# Design review: a minibinder against a Sphingomonas DUF3060 protein

The target is a DUF3060 domain-containing protein from Sphingomonas.

Target sequence: MRDVRKLTLMILAPIAAGWAIPAQAQTEFSGAGETSEIHCDGGSVQVEGADNTLVIHGPCKSLSVAGASNRITIALDAQSAIRVEGADNEIRWSAPGKARPKLSVTGAGNRVSRQP

Starting design: DMDAFIAFMEALPEDDDTTGTETGDKLKNIQKKLKKTIKAFKRTYKALKKERKKGKKGSKKEKKLYRAFKATFKAMMMILKQYIKLRIKRLANQ

Here is the predicted structure of the unmutated complex.
């Protein structure tokens, strides 16, 4: 009787191992009027909300911003992307050497510039 | 009617009695943030409307602008919720 239960658990064990999806590291932030620091550790960051001030420590593969009046400073990987959807967001980015992110900026009054 | 909704949001009353309390100062600050997000929402709505007039239904640019419009609407509603919660809290403490 115990061996039948072990056999059932063995069937589930391969399924559980297959459920360990190799996840792309992604940090999600959603806020309103908040100030925060984020560490992306080679991953990506999604920001949603309004009037947030964020410092994002790198290196980051990508940044996606959806909202209004957010102010973000981010350190990017050599191959990176920034996507902005909204209004009046300000993103200041840095990257190694002469590397530049691919930019997709949609909406109104969004500003994306290299940090001095 | 989106234009009517925007007019309603821009006409939300301002609380002139902000003197002397931490709750009153927070309310004044959140009202300022609300006005900023209403303006941001209005701008993305205008951009989306302008793109839709070009007649390319479901274009990549129109879909991106719709997401920007939704993002600013959601952002505005987050601030509005904070404003409403703070007003209710102030009334309960009176």
């Amino acid at each position: 009787m115990r061996d039948v239960r072990k056999l059932t658990l063995m069937i589930l064990a391969p399924i559980a191992a297959g459920w360990a999806i190799p996840a792309q590291a992604q940090t999600e932030f959603s806020g309103a009027g908040e100030t925060s620091e984020i560490h992306c550790d080679g991953g990506s960051v999604q920001v949603e909300g309004a009037d947030n001030t964020l410092v994002i420590h790198g290196p980051c593969k990508s940044l996606s911003v959806a909202g209004a009046s957010n102010r973000i400073t981010i350190a990017l990987d050599a191959q990176s992307a920034i996507r902005v959807e909204g209004a009046d967001n300000e993103i200041r980015w840095s990257a190694p050497g002469k590397a530049r992110p691919k930019l997709s900026v949609t909406g109104a009054g969004n500003r994306v510039s290299r940090q001095p | 009617d989106m234009d009517a909704f925007i007019a309603f949001m821009e006409a939300l009353p301002e609380d002139d009695d902000t003197t002397g309390t931490e709750t009153g100062d927070k309310l004044k600050n959140i009202q300022k943030k609300l006005k900023k997000t209403i303006k941001a929402f209005k701008r993305t709505y205008k951009a989306l409307k302008k793109e839709r007039k070009k007649g390319k239904k479901g274009s990549k640019k129109e879909k991106k602008l719709y997401r920007a419009f939704k993002a600013t609407f959601k952002a505005m509603m987050m601030i509005l919720k904070q404003y409403i919660k703070l007003r209710i809290k102030r009334l309960a403490n009176q």

Every structure and outcome below comes from computational prediction, and none was measured in an experiment.

## 1. T44A + K64R + A68F

This variant was a poorer predicted binder than the starting design, which remained the incumbent. Originally, T44 in helix 2 rested on the target's G86 and A87. In helix 3, K64 hydrogen-bonded to target S104 and touched T106, while the binder's A68 lay against target E85. The variant could not be placed reliably, so its contacts are unknown. A phenylalanine may have been too large for the space, but the three substitutions cannot be separated.

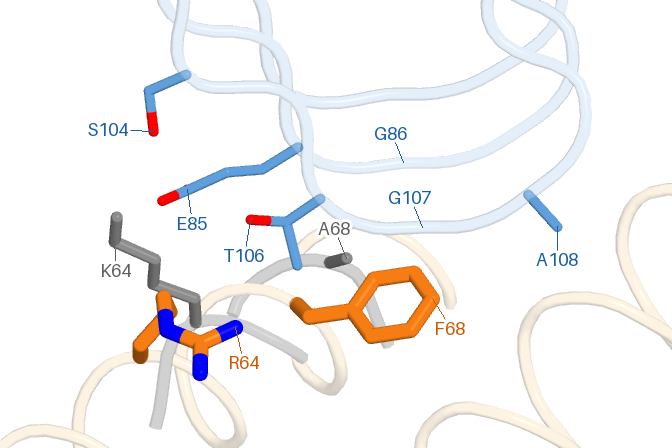
A68F and K64R near target E85, G86, S104 and T106, with old side chains in gray, new ones in orange and target residues in blue. The close-ups each come from a single predicted structure, whose polar contacts are dashed; the description keeps to bonds found in a majority of the models.

## 2. K33S + Q82K

The predicted effect was positive, and the variant became the incumbent. In helix 2, serine exchanged the salt bridge between K33 and the target's loop residue D51 for a hydrogen bond. In helix 3, Q82 had only grazed target A32, whereas lysine hydrogen-bonded to that residue's backbone and formed a salt bridge with target E34. Other contacts shifted too: binder T37 and A75 picked up target A50 and G67, while those with target G86, T106 and E85 thinned. The new lysine anchor is a plausible source of the gain, though neither substitution was tested alone.

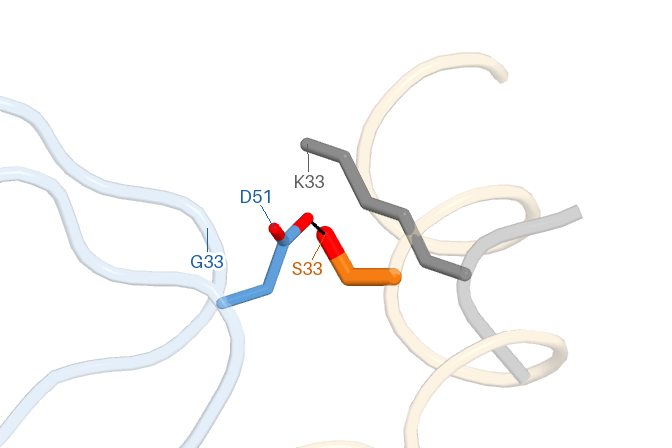
K33S beside target G33 and D51.

## 3. A71Y

Predicted binding was essentially unchanged, and the incumbent stayed. Tyrosine in helix 3 touched the same target strand residues as alanine, A66 and E85, and binder A40 gained a contact with target D88. The position apparently had room for a ring but little to offer it.

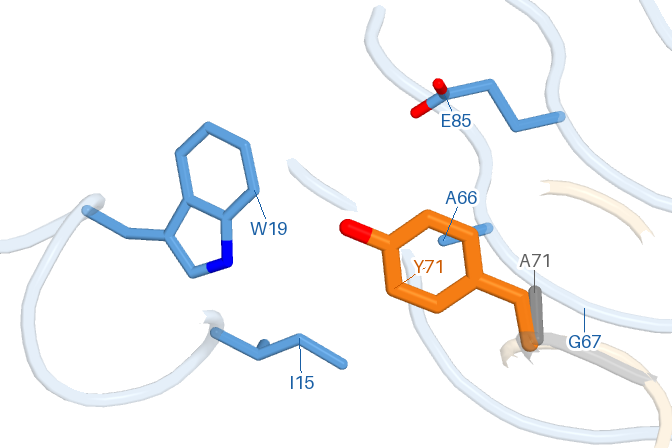
A71Y near target A66, G67 and E85, with the old binder overlaid on the new pose.

## 4. A40F

This variant was expected to be a weaker binder and was set aside. The alanine in helix 2 had sat just within reach of the target's A68, S69, A87 and D88. With phenylalanine, no dependable binding pose emerged. The gap was probably too shallow for an aromatic ring.

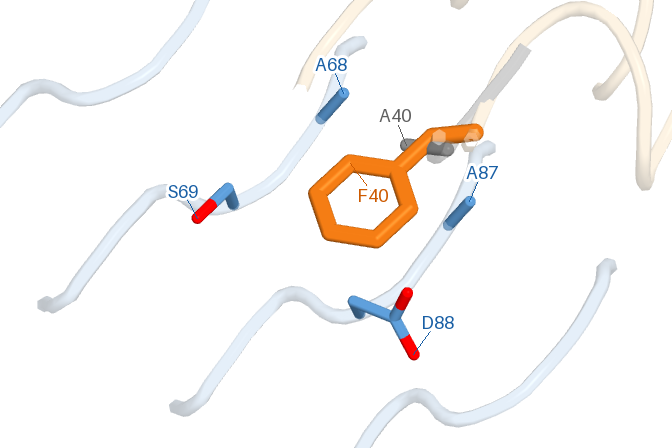
A40F facing target A68, S69, A87 and D88.

## 5. I79V

Valine gave a better predicted binder and was carried forward. Isoleucine in helix 3 had touched the target's A32 and A50, and valine kept only A32. Losing a contact does not explain a gain, although a side chain shorter by one carbon may have let the helix settle more comfortably against these alanines.

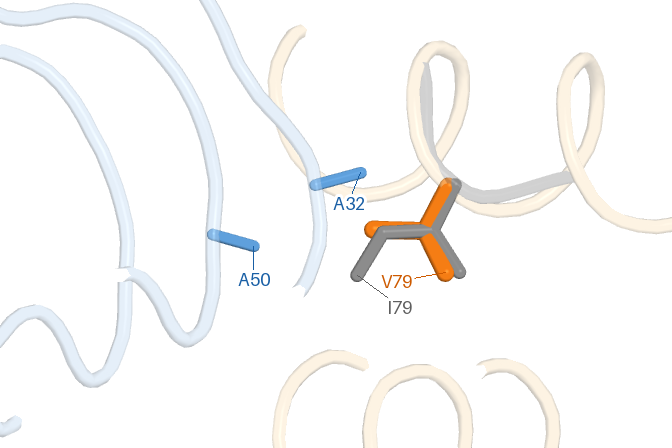
I79V beside target A32 and A50, with the old binder superimposed on the new pose.

## 6. R43E + A71Q

The predicted effect was strongly negative, so the incumbent was retained. R43 in helix 2 had formed a salt bridge with the target's loop residue D88, and binder A71 had touched target A66 and E85. The variant had no trustworthy pose. Placing glutamate opposite an aspartate is the likelier cause, especially as position 71 had tolerated tyrosine, but a contribution from glutamine cannot be excluded.

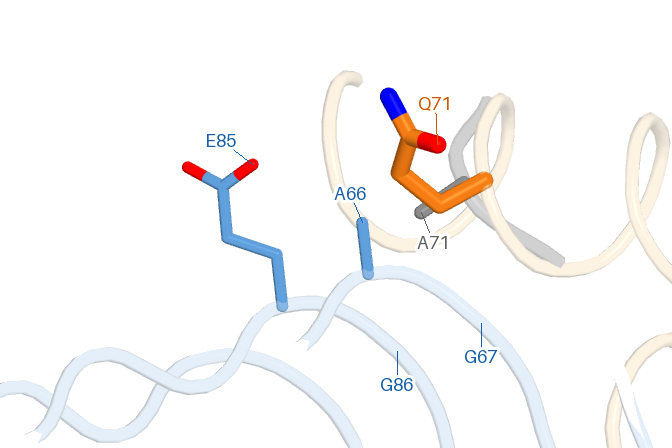
A71Q near target A66, G67, E85 and G86.

## 7. K36L

Leucine made a poorer predicted binder and was not kept. K36 in helix 2 had formed a salt bridge with target D51, while also lying near the positive charge of target R71. Leucine only brushed target D51 and S69. The salt bridge was apparently worth more than any relief from repulsion.

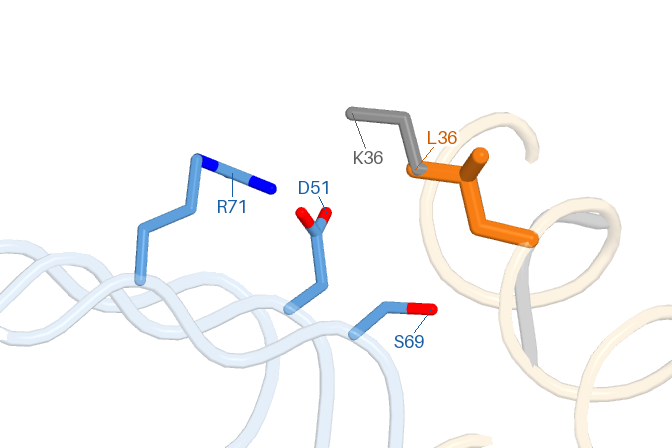
K36L beside target D51, S69 and R71.

## 8. A40Y

This variant was expected to be a much weaker binder, and the incumbent stood. Alanine had by now settled against the target's A68 and A87, and tyrosine reached S69 and D88 as well. However, binder T37 and T44 lost their respective contacts with target A50 and A87, and binder K36 moved away from target R71. As with phenylalanine, bulk seems to have been the problem, here perhaps propping helix 2 off the surface.

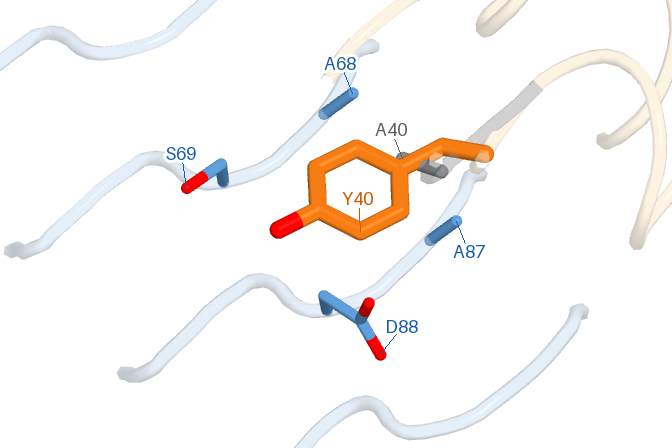
A40Y against target A68, S69, A87 and D88.

## 9. R67E

The predicted effect was negative, and arginine was retained. R67 in helix 3 had made a salt bridge with the target's strand residue E85, despite the nearby target R83. Glutamate gained no pairing with R83 and scarcely reached E85. Binder A71 also lost touch with E85, although binder A75 gained target A50. The acid thus appeared to set the charge preference here.

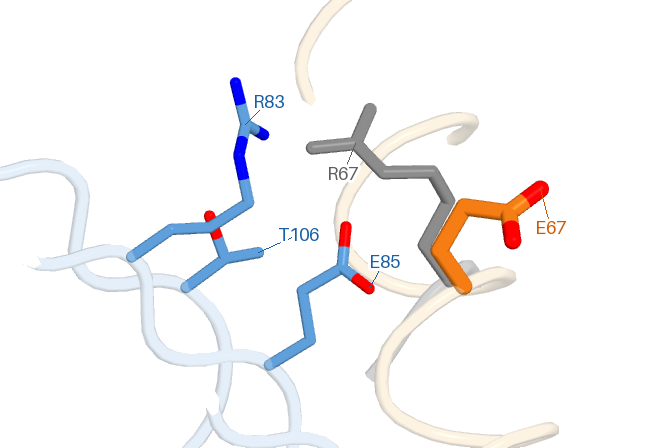
R67E near target R83, E85 and T106.

## 10. T37A

Alanine was expected to give a stronger binder, and this variant became the incumbent. Threonine in helix 2 had pressed against target A50, whereas alanine made only glancing contact with the target's A50 and A68. No new interaction accounts for the improvement. Alanine favors a helix more than the β-branched threonine does, and its smaller size may also have eased the fit.

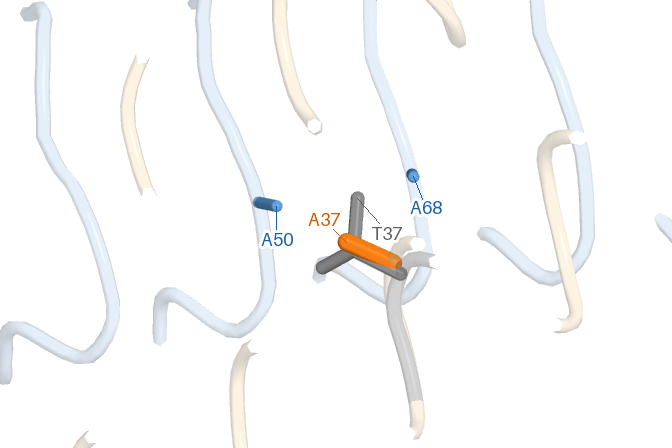
T37A beside target A50 and A68.

## 11. K36G

Glycine produced a far poorer predicted binder and was discarded. The lysine's packing and salt bridge with target D51 both disappeared, leaving only a faint contact with target S69. Leucine had also lost the bridge, which supports the importance of the charge. The larger penalty here may reflect the missing side chain and glycine's tendency to loosen a helix.

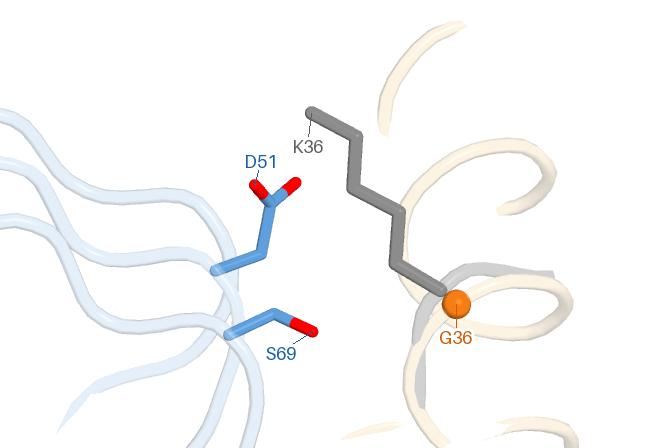
K36G near target D51 and S69.

## 12. F5L + L65A

Together these gave a better predicted binder, the new incumbent. Position 5 in helix 1 had no persistent target contact with either side chain. In helix 3, alanine gave up the contact between L65 and target G107, while binder K36 gained one with target S69. The contacts offer little explanation, and the benefit cannot be assigned to either substitution.

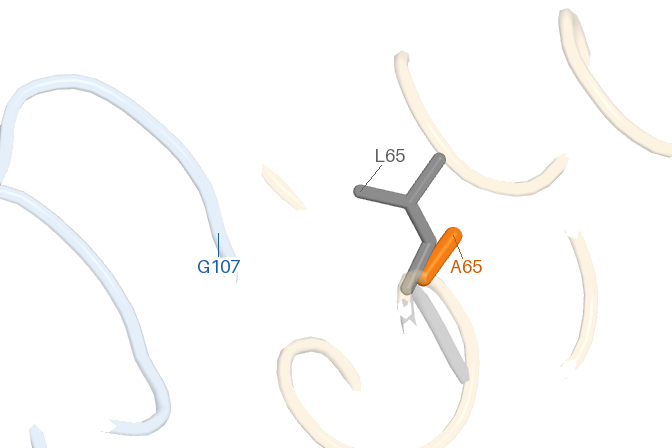
L65A beside target G107.

## 13. D16I + R43K + K74R

The predicted effect was neutral, and none of the three was adopted. Binder loop position 16 stayed clear of the target. Lysine at 43 preserved the salt bridge with target D88 but lost arginine's contact with target A108. In helix 3, arginine failed to maintain the salt bridge between K74 and target E48. That bridge may be dispensable, unless another substitution masked its loss.

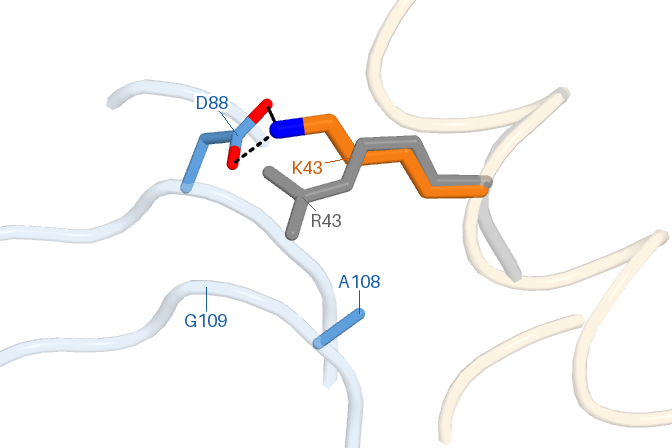
R43K near target D88, A108 and G109.

## 14. D3E

This variant was a comparable predicted binder and did not replace the incumbent. Neither acid at this helix 1 position engaged the target steadily. Binder K36 moved away from target R71, with no evident benefit.

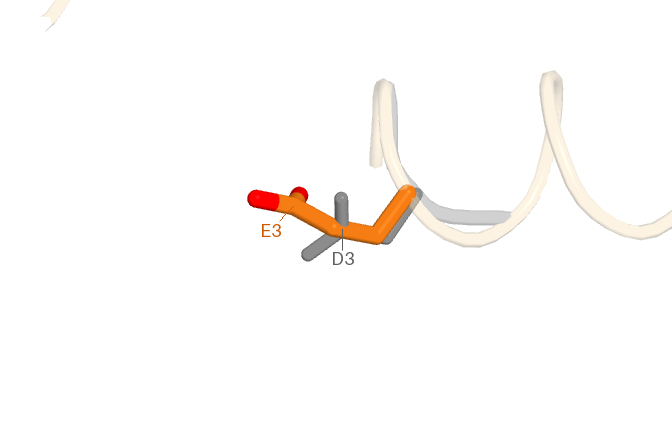
D3E, with no target residue close enough to be shown.

## 15. R43K

On its own, this substitution left predicted binding about the same, so arginine stayed. Lysine again held the salt bridge with target D88 and gave up target A108. Set beside the variant containing R43E, this suggests that positive charge mattered more than the particular shape of arginine.

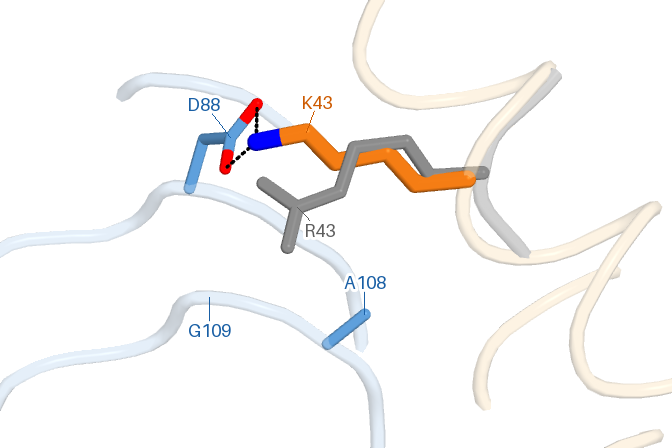
R43K beside target D88, A108 and G109.

## 16. N29K

The predicted effect was negligible, and the incumbent was kept. Although position 29 belongs to helix 2, neither asparagine nor lysine made a lasting target contact. The added charge found no partner.

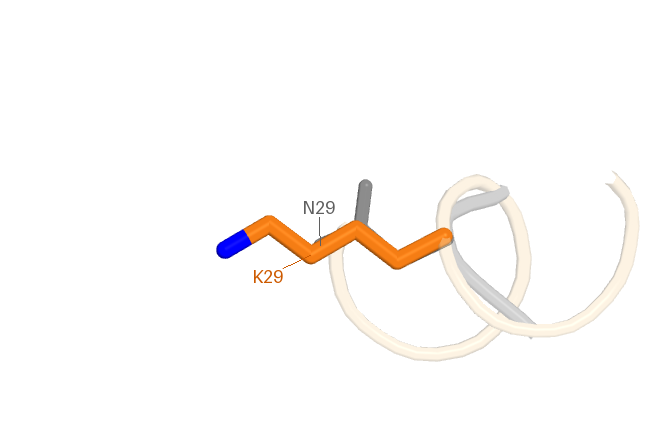
N29K, with no target residue near enough to be drawn.

## 17. T18K + K32G + K64E

This variant was expected to be a stronger binder, and all three substitutions were carried forward. Binder loop position 18 remained out of contact. In helix 2, G32 came marginally within reach of target D51, which K32 had not engaged. In helix 3, glutamate rested on target T106 as lysine had, while the binder's A68 lost its contact with that residue. These small shifts do not explain the gain or show which substitution produced it.

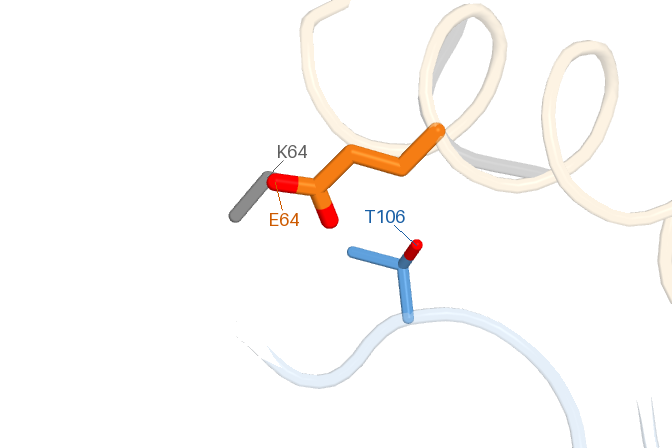
K64E against target T106.

## 18. E64M + R67G + A68L

The variant was a much poorer predicted binder and was not adopted. Methionine kept the contact with target T106, but glycine at 67 abolished the salt bridge with target E85. The binder's A68 had touched only target G86, and leucine spread onto E85, T106 and G107 as well. Meanwhile, binder A40 lost the target's A68 and A87, and binder R43 lost target A108. The missing bridge, a more flexible helix 3 and crowding by leucine could each have contributed.

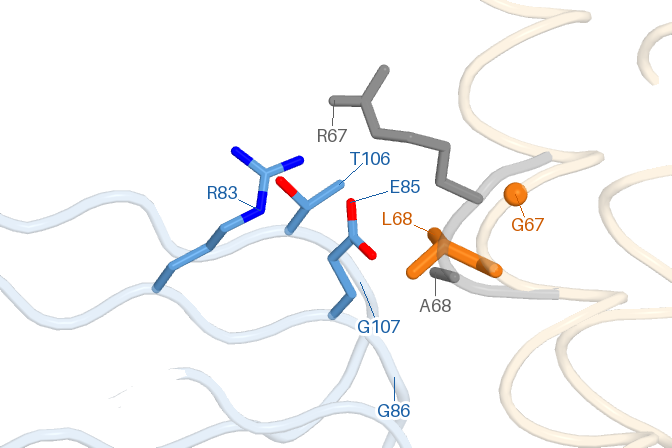
A68L and R67G near target R83, E85, G86, T106 and G107.

## The final design

The best design was variant 17, which carried F5L, T18K, K32G, K33S, T37A, K64E, L65A, I79V and Q82K. It was expected to be a far stronger binder than the starting design, and its interface was modelled with confidence.

Final design: DMDALIAFMEALPEDDDKTGTETGDKLKNIQGSLKKAIKAFKRTYKALKKERKKGKKGSKKEKEAYRAFKATFKAMMMVLKKYIKLRIKRLANQ

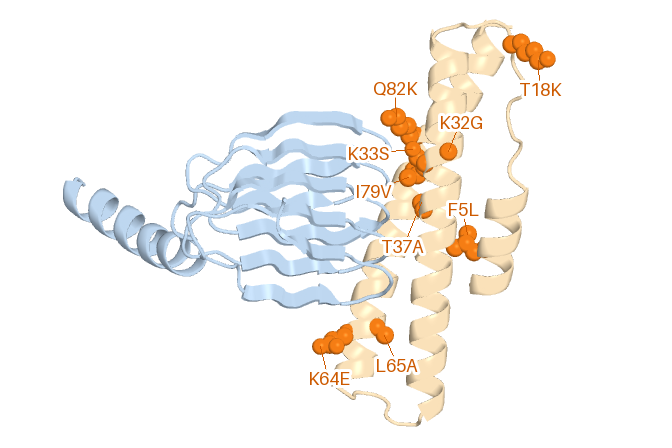
The whole final complex, with the target in pale blue, the binder in pale orange and side chains that differ from the start as orange spheres.

## What this target wants from a binder

The predictions favored helices 2 and 3 lying close against a patch of target glycines and alanines, held by positive side chains that reached the surrounding acids. The clearest cases were binder K36 with target D51 and binder R67 with target E85, each supported by single substitutions. Arginine or lysine at binder position 43 served target D88 about equally well. Binder K82 paired with target E34 and the backbone of A32, and binder S33 hydrogen-bonded to target D51, though those two were only tested together. The bridge from binder K74 to target E48 seemed less important.

Between these anchors, the predictions favored compact side chains: alanine at binder positions 37 and 40, and valine at 79. Binder I30, T72, A75 and M78 also lined the interface but were never varied. Binder position 71 accepted tyrosine without benefit.

The changes to avoid were aromatic rings at binder position 40, loss of the positive charge at 36 or 67, and probably an acid at 43. Bulk at binder position 68 was also suspect, although it was only tried alongside other substitutions. Extra contacts were an unreliable guide, since larger side chains sometimes touched more of the target while neighboring residues lost their hold.